Target, the UPF0301 protein CMK56_07480 from Pseudomonadota: MTSTNLTNHFLLALPCLEGSCFEGSLTYICEHSVTTGAVGIVINKPLQAPLVSLLENVDVDAKNSDISSLPVYFGGPVQADQGFVLHRPLGSWNSTSAVTADIGLTTSKDILTALGTNGIADQSLLRDFIVSVGYAGWSPGQLEEEIVQNSWLSVKADPKIIFDTSYEKRFKAAMDSVGISMLDLASGVYGHA

Starting antibody Fv: VH: EVQLVESGGGLVQPGGSLRLSCAASGFTFSKHAMHWVRQAPGKGLEWVASIRTRRGRTYYADSVKGRFTISADTSKNTAYLQMNSLRAEDTAVYYCARRRGIVNPDSEDYWGQGTLVTVSS VL: DIQMTQSPSSLSASVGDRVTITCRASQSIEIFLAWYQQKPGKAPKLLIYSADTLYSGVPSRFSGSRSGTDFTLTISSLQPEDFATYYCQQEDLDFTMTFGQGTKVEIK

Co-folded model of the target and the binder:
């Protein structure tokens, strides 16, 4: 069995996921290994609540108005009572997991405090970010089985889709990057050798 | 042990005012939102107002905006609901609550037993 | 504004029955829906949060599920203490609360 590491890949939800919390989702895989499974962040499902609400829930002063109305995203169903920040540059926040040399996933309060205090004023510290609640998790072997069962299509991630593309357009942008249409997804044609 | 105790309910004439209190114990009051939820006789639950106790941000249902004021005194671990320009449709049992929060270090949900407000001639 | 629509408004059931209650959100709320139980003269009690997660101390006969904007509370085998009114409630980061209109479960 060939080992495939999907860290720094997108997962496009396929039609069998309709009705689930992953319907229409684009998930960025932040970690994938044979021993720990996978961790991902859904990046195209904003919540109605603004970022100031999350900051106040974790007791961070949200006086900086330039970020207070930004959306919080639904990152996935696991630990939906916890905040996660997908960001660049990688930085050195207390809990940062490196996804790439430039992209990190951070759960510690210090990055949220910096957002509340400074906003986006110092781009050498924090250039781009997505704040979410919850994450998508897979046990060892589970993601591989779901891909075999046509639950997901994996695509190499593009940082422009994560940080420079509006959330409404991210799914289609990921499909376009590999030349797949919505018709192809609906028919299942893409899965044949 | 977490306790929420409402007080200040009673009979009041239309157009009158009443102040409800919610005394809290057993948790760090300044780290939580406090909520008022009412239930008219024979009816469902209706959210009324919320306050984030640390910075005093407030939220109101449209049905009470401009007439009701929620406040908190963290030194007394007490939330308040000042109800002005009362109407017959404000007749209800008023509960105070602390709900489990999304992205919050405390995931417990607690409600008081309620206090009855009757608005009648 | 998001509206929560419950159905049915009431139902009659016997001890041991499987009971299903539905709540529909007017817009996507992802998984952020709670279920409450209320008995006459008592404050509501949380049963389920995040669509399908049992609150501490809640019996396993209660379960929640989601399909799109449709949420379901299921009681697998109704017990005498389960005759009550059930409310769905949108969970919100802004600390506001939107309730469904309630479903009364009565003895048949």
């Amino acid at each position: 069995m060939t080992s495939t590491n999907l860290t720094n890949h997108f997962l496009l939800a396929l039609p069998c996921l309709e009705g689930s919390c992953f319907e229409g989702s684009l998930t960025y895989i932040c970690e994938h290994s044979v021993t720990t499974g996978a961790v991902g962040i859904v990046i195209n499902k904003p919540l109605q609540a603004p970022l100031v609400s999350l900051l106040e829930n974790v007791d961070v002063d949200a006086k900086n108005s330039d970020i207070s109305s930004l959306p919080v995203y639904f990152g996935g169903p696991v630990q939906a009572d916890q905040g996660f920040v997908l960001h660049r540059p990688l930085g050195s926040w207390n809990s940062t997991s490196a996804v790439t040399a430039d992209i990190g996933l951070t759960t510690s309060k210090d990055i949220l405090t910096a957002l509340g205090t400074n906003g986006i004023a110092d781009q050498s510290l924090l250039r781009d970010f997505i704040v979410s609640v919850g994450y998508a998790g897979w046990s060892p072997g589970q993601l591989e089985e779901e891909i075999v069962q046509n639950s997901w299509l994996s695509v190499k991630a593009d940082p422009k889709i994560i940080f420079d593309t509006s959330y409404e357009k991210r799914f289609k942008a990921a499909m376009d990057s590999v030349g797949i249409s919505m018709l192809d997804l609906a028919s299942g044609v893409y899965g044949h050798a | 042990e977490v306790q929420l105790v409402e007080s200040g309910g009673g009979l009041v004439q239309p157009g009158g005012s009443l102040r409800l209190s919610c005394a809290a114990s057993g948790f760090t009051f300044s780290k939580h939102a406090m909520h008022w939820v009412r239930q008219a006789p024979g009816k469902g639950l209706e959210w009324v107002a919320s306050i984030r106790t640390r910075r005093g941000r407030t939220y109101y249902a449209d049905s009470v905006k401009g007439r009701f004021t929620i406040s908190a005194d963290t030194s007394k671990n007490t939330a308040y609901l000042q109800m002005n320009s009362l109407r017959a449709e404000d007749t209800a049992v008023y509960y105070c609550a602390r709900r489990r929060g999304i992205v919050n270090p405390d995931s417990e949900d607690y409600w008081g037993q309620g206090t009855l407000v009757t608005v009648s001639s | 504004d998001i509206q929560m629509t419950q159905s049915p408004s009431s139902l009659s059931a016997s001890v041991g029955d499987r009971v299903t209650i539905t709540c529909r959100a007017s817009q996507s709320i992802e998984i952020f829906l709670a279920w409450y139980q209320q008995k006459p003269g008592k404050a509501p009690k949380l049963l389920i949060y995040s669509a399908d997660t049992l609150y501490s101390g809640v019996p396993s006969r209660f379960s929640g599920s989601r399909s799109g904007t449709d949420f379901t509370l299921t009681i697998s085998s109704l017990q005498p203490e389960d005759f009550a009114t059930y409310y769905c409630q949108q969970e919100d980061l802004d600390f506001t609360m939107t309730f469904g209109q309630g479903t009364k479960v009565e003895i048949k």

The site combined a helical stretch of the target, V52 to V58, with neighbouring loops and strands. Acidic E56, D59 and D61 faced the arginines of VH CDR-H2, while CDR-H3 reached L54, D81 and V133. VL covered K45 and a hydrophobic patch around L47 and F74.

Every structure and outcome here was computed, and none was measured. Numbering is sequential along each chain. Antibody residues are marked VH or VL, and the incumbent is the best design up to that point.

## Mutant 1: VL E30V and L93Q

VL E30 formed a salt bridge with target K45 and lay against L47 and F74, while VL L93 touched A49 and V72. Predicted affinity fell sharply, and no reliable pose emerged. Either the lost charge or the polar amide on a hydrophobic surface could have been responsible.

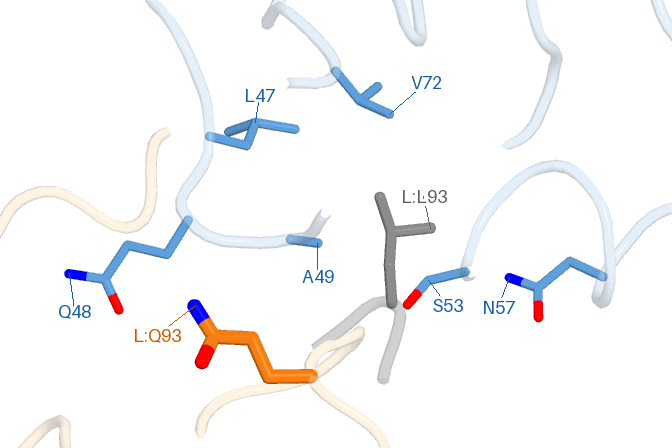
VL L93Q near target A49 and V72, overlaid on the incumbent's pose, with the old side chain gray, the new one orange and target residues blue. The close-ups each come from a single predicted structure, whose polar contacts are dashed; the discussion ignores those that don't recur across predictions.

## Mutant 2: VH R57I and VL L93Q

VH R57 rested on target V52 and paired with E56, and VL L93 covered A49 and V72. The modelled interface deteriorated greatly, leaving the antibody's placement uncertain. Suspicion fell on VL L93Q, shared with mutant 1, but isoleucine also removed a charge pair.

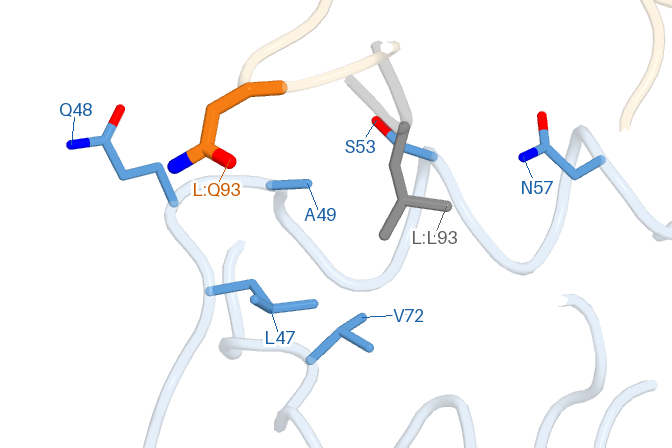
VL L93Q beside target A49, S53 and V72, overlaid on the incumbent's pose.

## Mutant 3: VH R100I and G101S

VH R100 only grazed target D81, and VH G101 had no stable contact. Together the changes were predicted to be very harmful, with no dependable pose. Such sparse contacts explained little, though CDR-H3 may have needed the charge near D81 or glycine's flexibility.

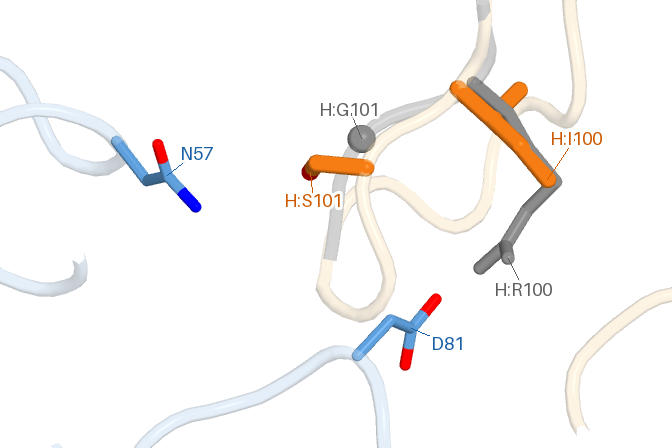
VH R100I and G101S with target N57 and D81, overlaid on the incumbent's pose.

## Mutant 4: VH R57N

This change alone replaced the arginine that met target V52 and E56. Predicted affinity fell. The asparagine kept no lasting contact, probably because it lacked both the reach and the positive charge.

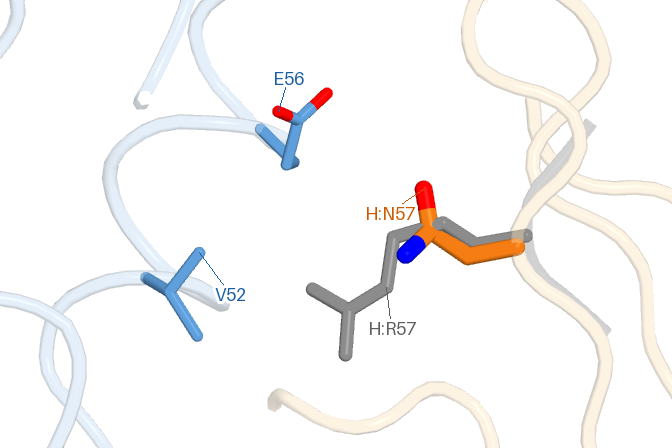
VH R57N with target V52 and E56.

## Mutant 5: VL I31F and F95Y

VL I31 sat against target F74 and P77, and VL F95 against N57. The modelled interface deteriorated severely, and no pose could be trusted. Both side chains grew, so crowding was plausible, but neither change could be singled out.

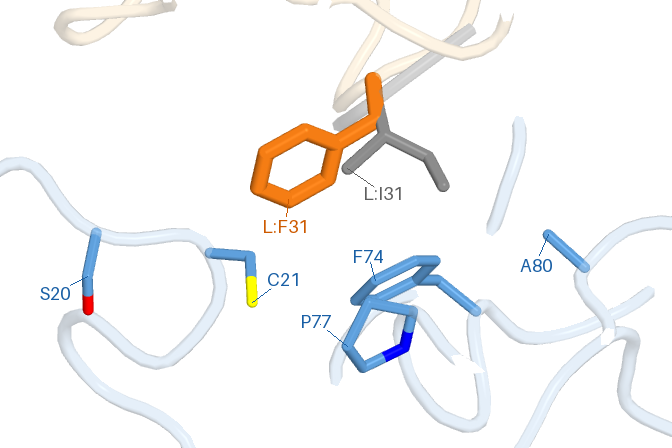
VL I31F near target F74, P77 and A80.

## Mutant 6: VL D94P

VL D94 made a hydrogen bond to target S53. Proline here was predicted to be very harmful and gave no settled pose. It cannot make that side-chain bond, and its constrained backbone may have distorted CDR-L3.

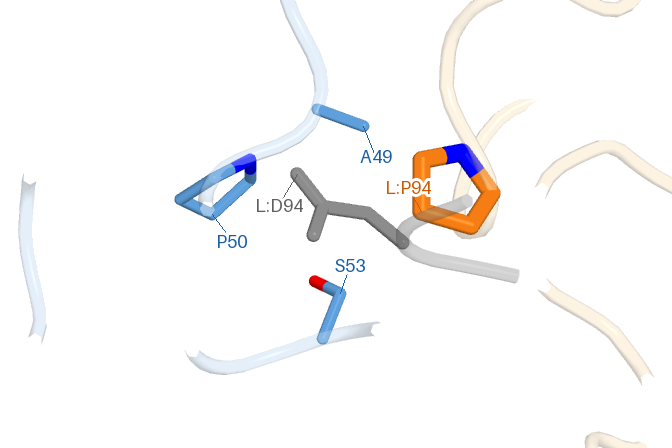
VL D94P beside target A49, P50 and S53.

## Mutant 7: VH N104D and VL F32L

VH N104 brushed target N57 and D81, while VL F32 spanned L47, F74, A80 and V133. Predicted affinity dropped. The leucine retained only L47, the aspartate hardly met D81, and VH V103 lost its packing against D81 and V133. A poorly filled hydrophobic patch was a likely cause, although a new acid near D81 may have contributed.

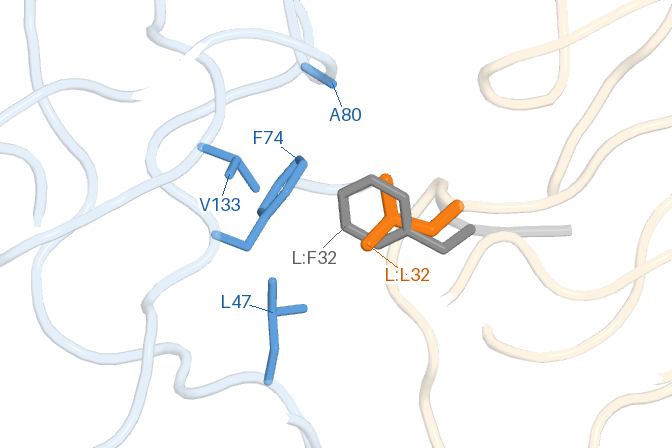
VL F32L with target L47, F74, A80 and V133.

## Mutant 8: VL F32V

Valine replaced the ring that spanned target L47, F74, A80 and V133. The modelled interface deteriorated badly, with no credible pose. This single change suggested that hydrophobicity was insufficient without a side chain broad enough to cover the patch.

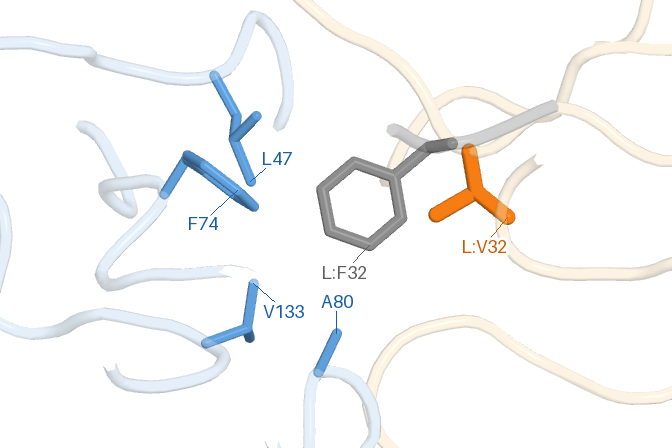
VL F32V among target L47, F74, A80 and V133, overlaid on the incumbent's pose.

## Mutant 9: VH R52H

VH R52 lay against target E56 and formed a salt bridge with it. The change was predicted to be harmful. Histidine still touched E56 and hydrogen-bonded to its backbone, but apparently could not replace the charge pair. The bond from VL D94 to target S53 also disappeared, as did VH V103's packing against D81.

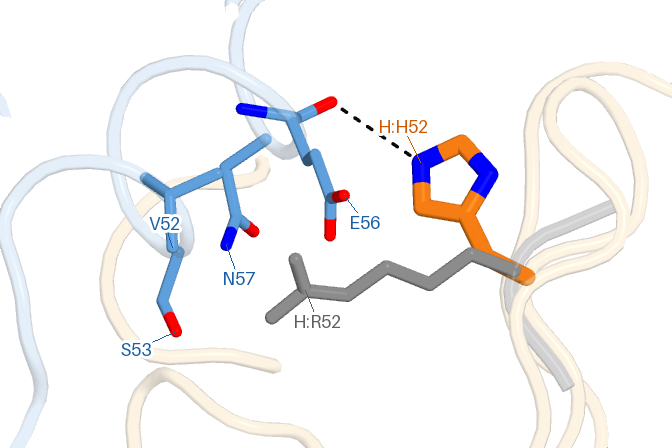
VH R52H near target E56 and N57.

## Mutant 10: VH R52I and R57S

Both arginines paired with target E56, and VH R57 also touched V52. Predicted affinity fell steeply, and the pose became unreliable. Each position had already suffered from a single replacement, so removing both charges probably compounded the loss.

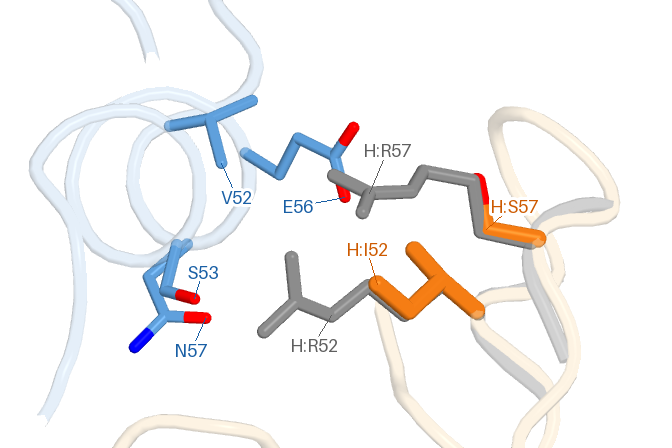
VH R52I and R57S with target V52 and E56, overlaid on the incumbent's pose.

## Mutant 11: VL E30Q and L93K

VL E30 paired with target K45 beside L47 and F74, and VL L93 contacted A49 and V72. These changes were predicted to be very harmful, yielding no clear pose. Glutamine preserved shape but not charge, while lysine brought charge to a hydrophobic contact. Either could account for the result.

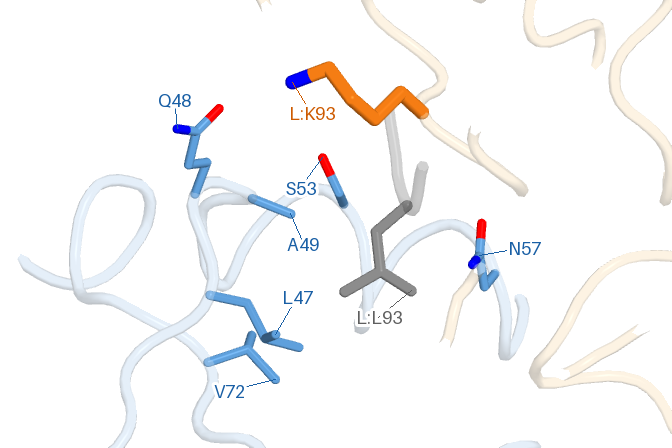
VL L93K near target A49 and V72, overlaid on the incumbent's pose.

## Mutant 12: VL E30I

Here only the glutamate facing target K45, L47 and F74 was replaced. The modelled interface deteriorated markedly, with no convincing pose. Loss of the K45 salt bridge was the simplest explanation. It could also have been enough in mutants 1 and 11, leaving the role of VL L93 unresolved.

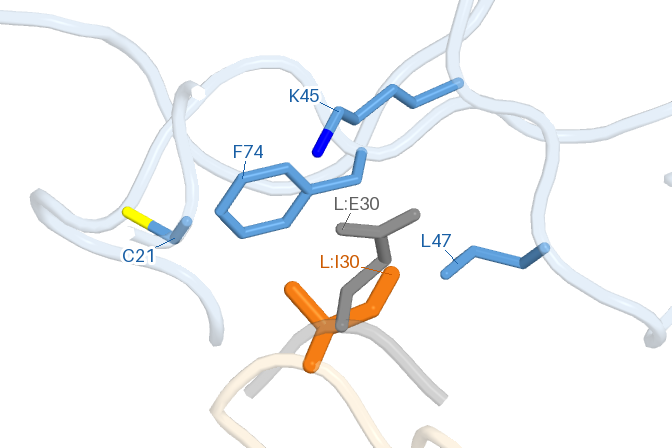
VL E30I with target K45, L47 and F74.

## Mutant 13: VL I31V

VL I31, which touched target F74 and P77, was shortened by a carbon. Predicted affinity rose, and this mutant became the incumbent, carrying VL I31V forward.

Valine kept F74 but let go of P77, and VL L93 gained L54. Packing was lost between VH V103 and D81, VL I2 and Q48, and VL E30 and K45, although that salt bridge survived. The contacts did not clearly explain the gain. A smaller residue may have let the antibody settle better, which would fit mutant 5.

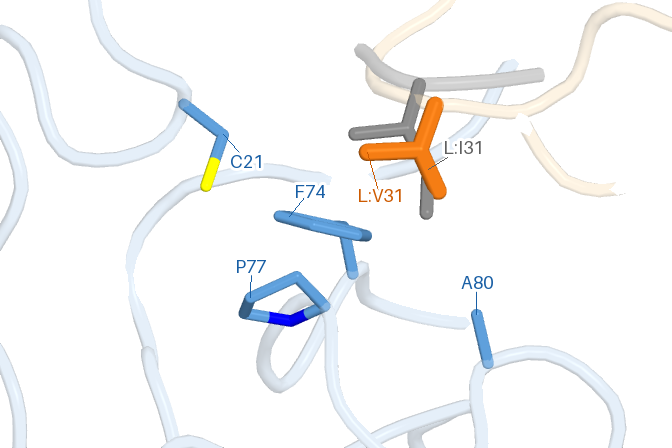
VL I31V beside target F74 and P77.

## Mutant 14: VH R52N and VL F32R

In the new incumbent, VH R52 touched target E56 and hydrogen-bonded to N57, while VL F32 still covered L47, F74, A80 and V133. Predicted affinity fell heavily, and no firm pose remained. Arginine probably suited the hydrophobic patch poorly, but shortening VH R52 may also have mattered.

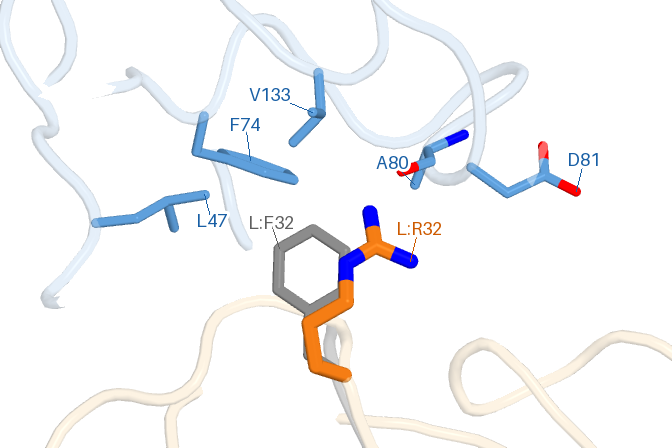
VL F32R with target L47, F74, A80 and V133, overlaid on the incumbent's pose.

## Mutant 15: VH V103Y

VH V103 nestled against target L54, V58 and V133, with a backbone-to-backbone hydrogen bond to D81. Tyrosine was predicted to be very harmful.

It kept that bond, L54 and V58, and traded V133 for Q82, G83 and L112. VH I102 gained D81 and V133, and VL R66 bonded to the S20 backbone, while VL L93 lost L54. These broader contacts did not explain the decline, though the bulky, polar-tipped ring may have strained the fit.

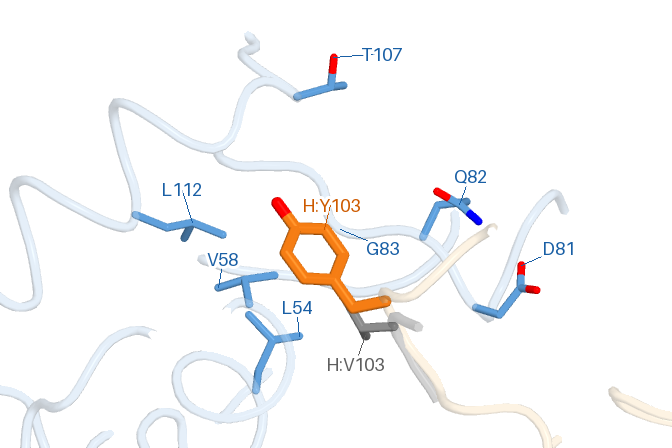
VH V103Y among target L54, V58, Q82, G83 and L112.

## Mutant 16: VH R100N

In the incumbent, VH R100 formed a salt bridge with target D81. With asparagine, the modelled interface deteriorated sharply. The new residue made no persistent contact, and VH V103 lost its backbone bond to D81. The arginine probably helped anchor CDR-H3 there, consistent with mutant 3.

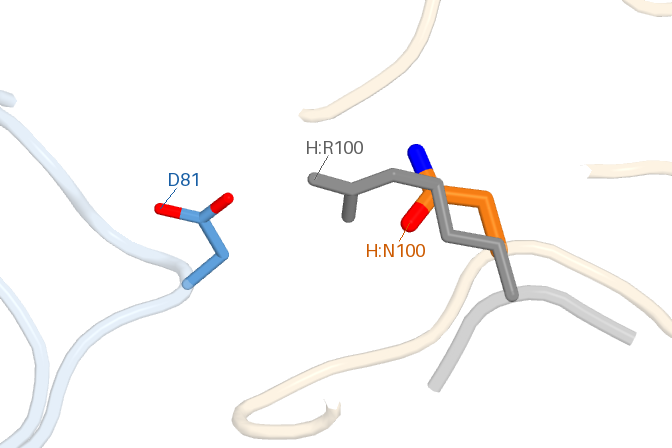
VH R100N with target D81.

## Mutant 17: VH N104V and S107N

VH N104 only skimmed target N57 and D81, and VH S107 had no regular contact. The pair was predicted to be helpful, and both changes entered the incumbent.

The valine rested against N57, and the new asparagine hydrogen-bonded to D81. VH I102 gained D81 and V133 as VH V103 released V133. Turning marginal positions into steady contacts probably helped, but neither change was tested alone.

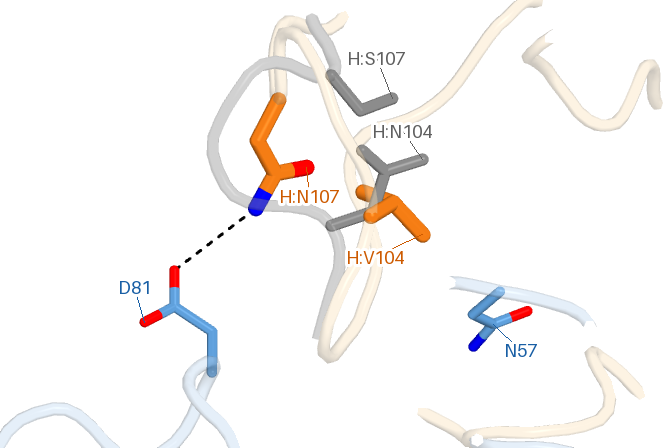
VH N104V and S107N with target N57 and D81.

## The resulting design

The best design overall was mutant 17, combining VL I31V with VH N104V and S107N. Its interface was confidently modelled, and its predicted affinity was far above that of the starting Fv.

Final sequence: VH: EVQLVESGGGLVQPGGSLRLSCAASGFTFSKHAMHWVRQAPGKGLEWVASIRTRRGRTYYADSVKGRFTISADTSKNTAYLQMNSLRAEDTAVYYCARRRGIVVPDNEDYWGQGTLVTVSS VL: DIQMTQSPSSLSASVGDRVTITCRASQSIEVFLAWYQQKPGKAPKLLIYSADTLYSGVPSRFSGSRSGTDFTLTISSLQPEDFATYYCQQEDLDFTMTFGQGTKVEIK

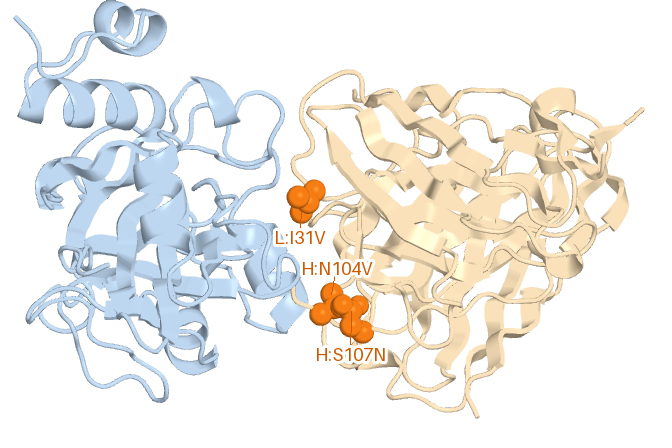
The whole final complex, with the target pale blue, the antibody pale orange and side chains that differ from the start as orange spheres.

## What the predictions favored

Around target K45, L47 and F74, the predictions favored an acid at VL 30, a small hydrophobic residue at VL 31 and a broad aromatic ring at VL 32. Leucine at VL 93 covered A49, L54 and V72, but was never varied alone.

At target D81, they favored arginine at VH 100 and compact valine at VH 103, which also fitted against L54 and V58. Valine at VH 104 and asparagine at VH 107 were supported as a pair.

Facing target E56, they favored arginine at VH 52 and 57, although VH R57 was not among the final modelled contacts. VH R54 and R55 paired with this acidic stretch but went untested.

The predictions argued against neutralizing the tested charged positions, shrinking VL F32, putting tyrosine at VH 103 or introducing proline at VL 94.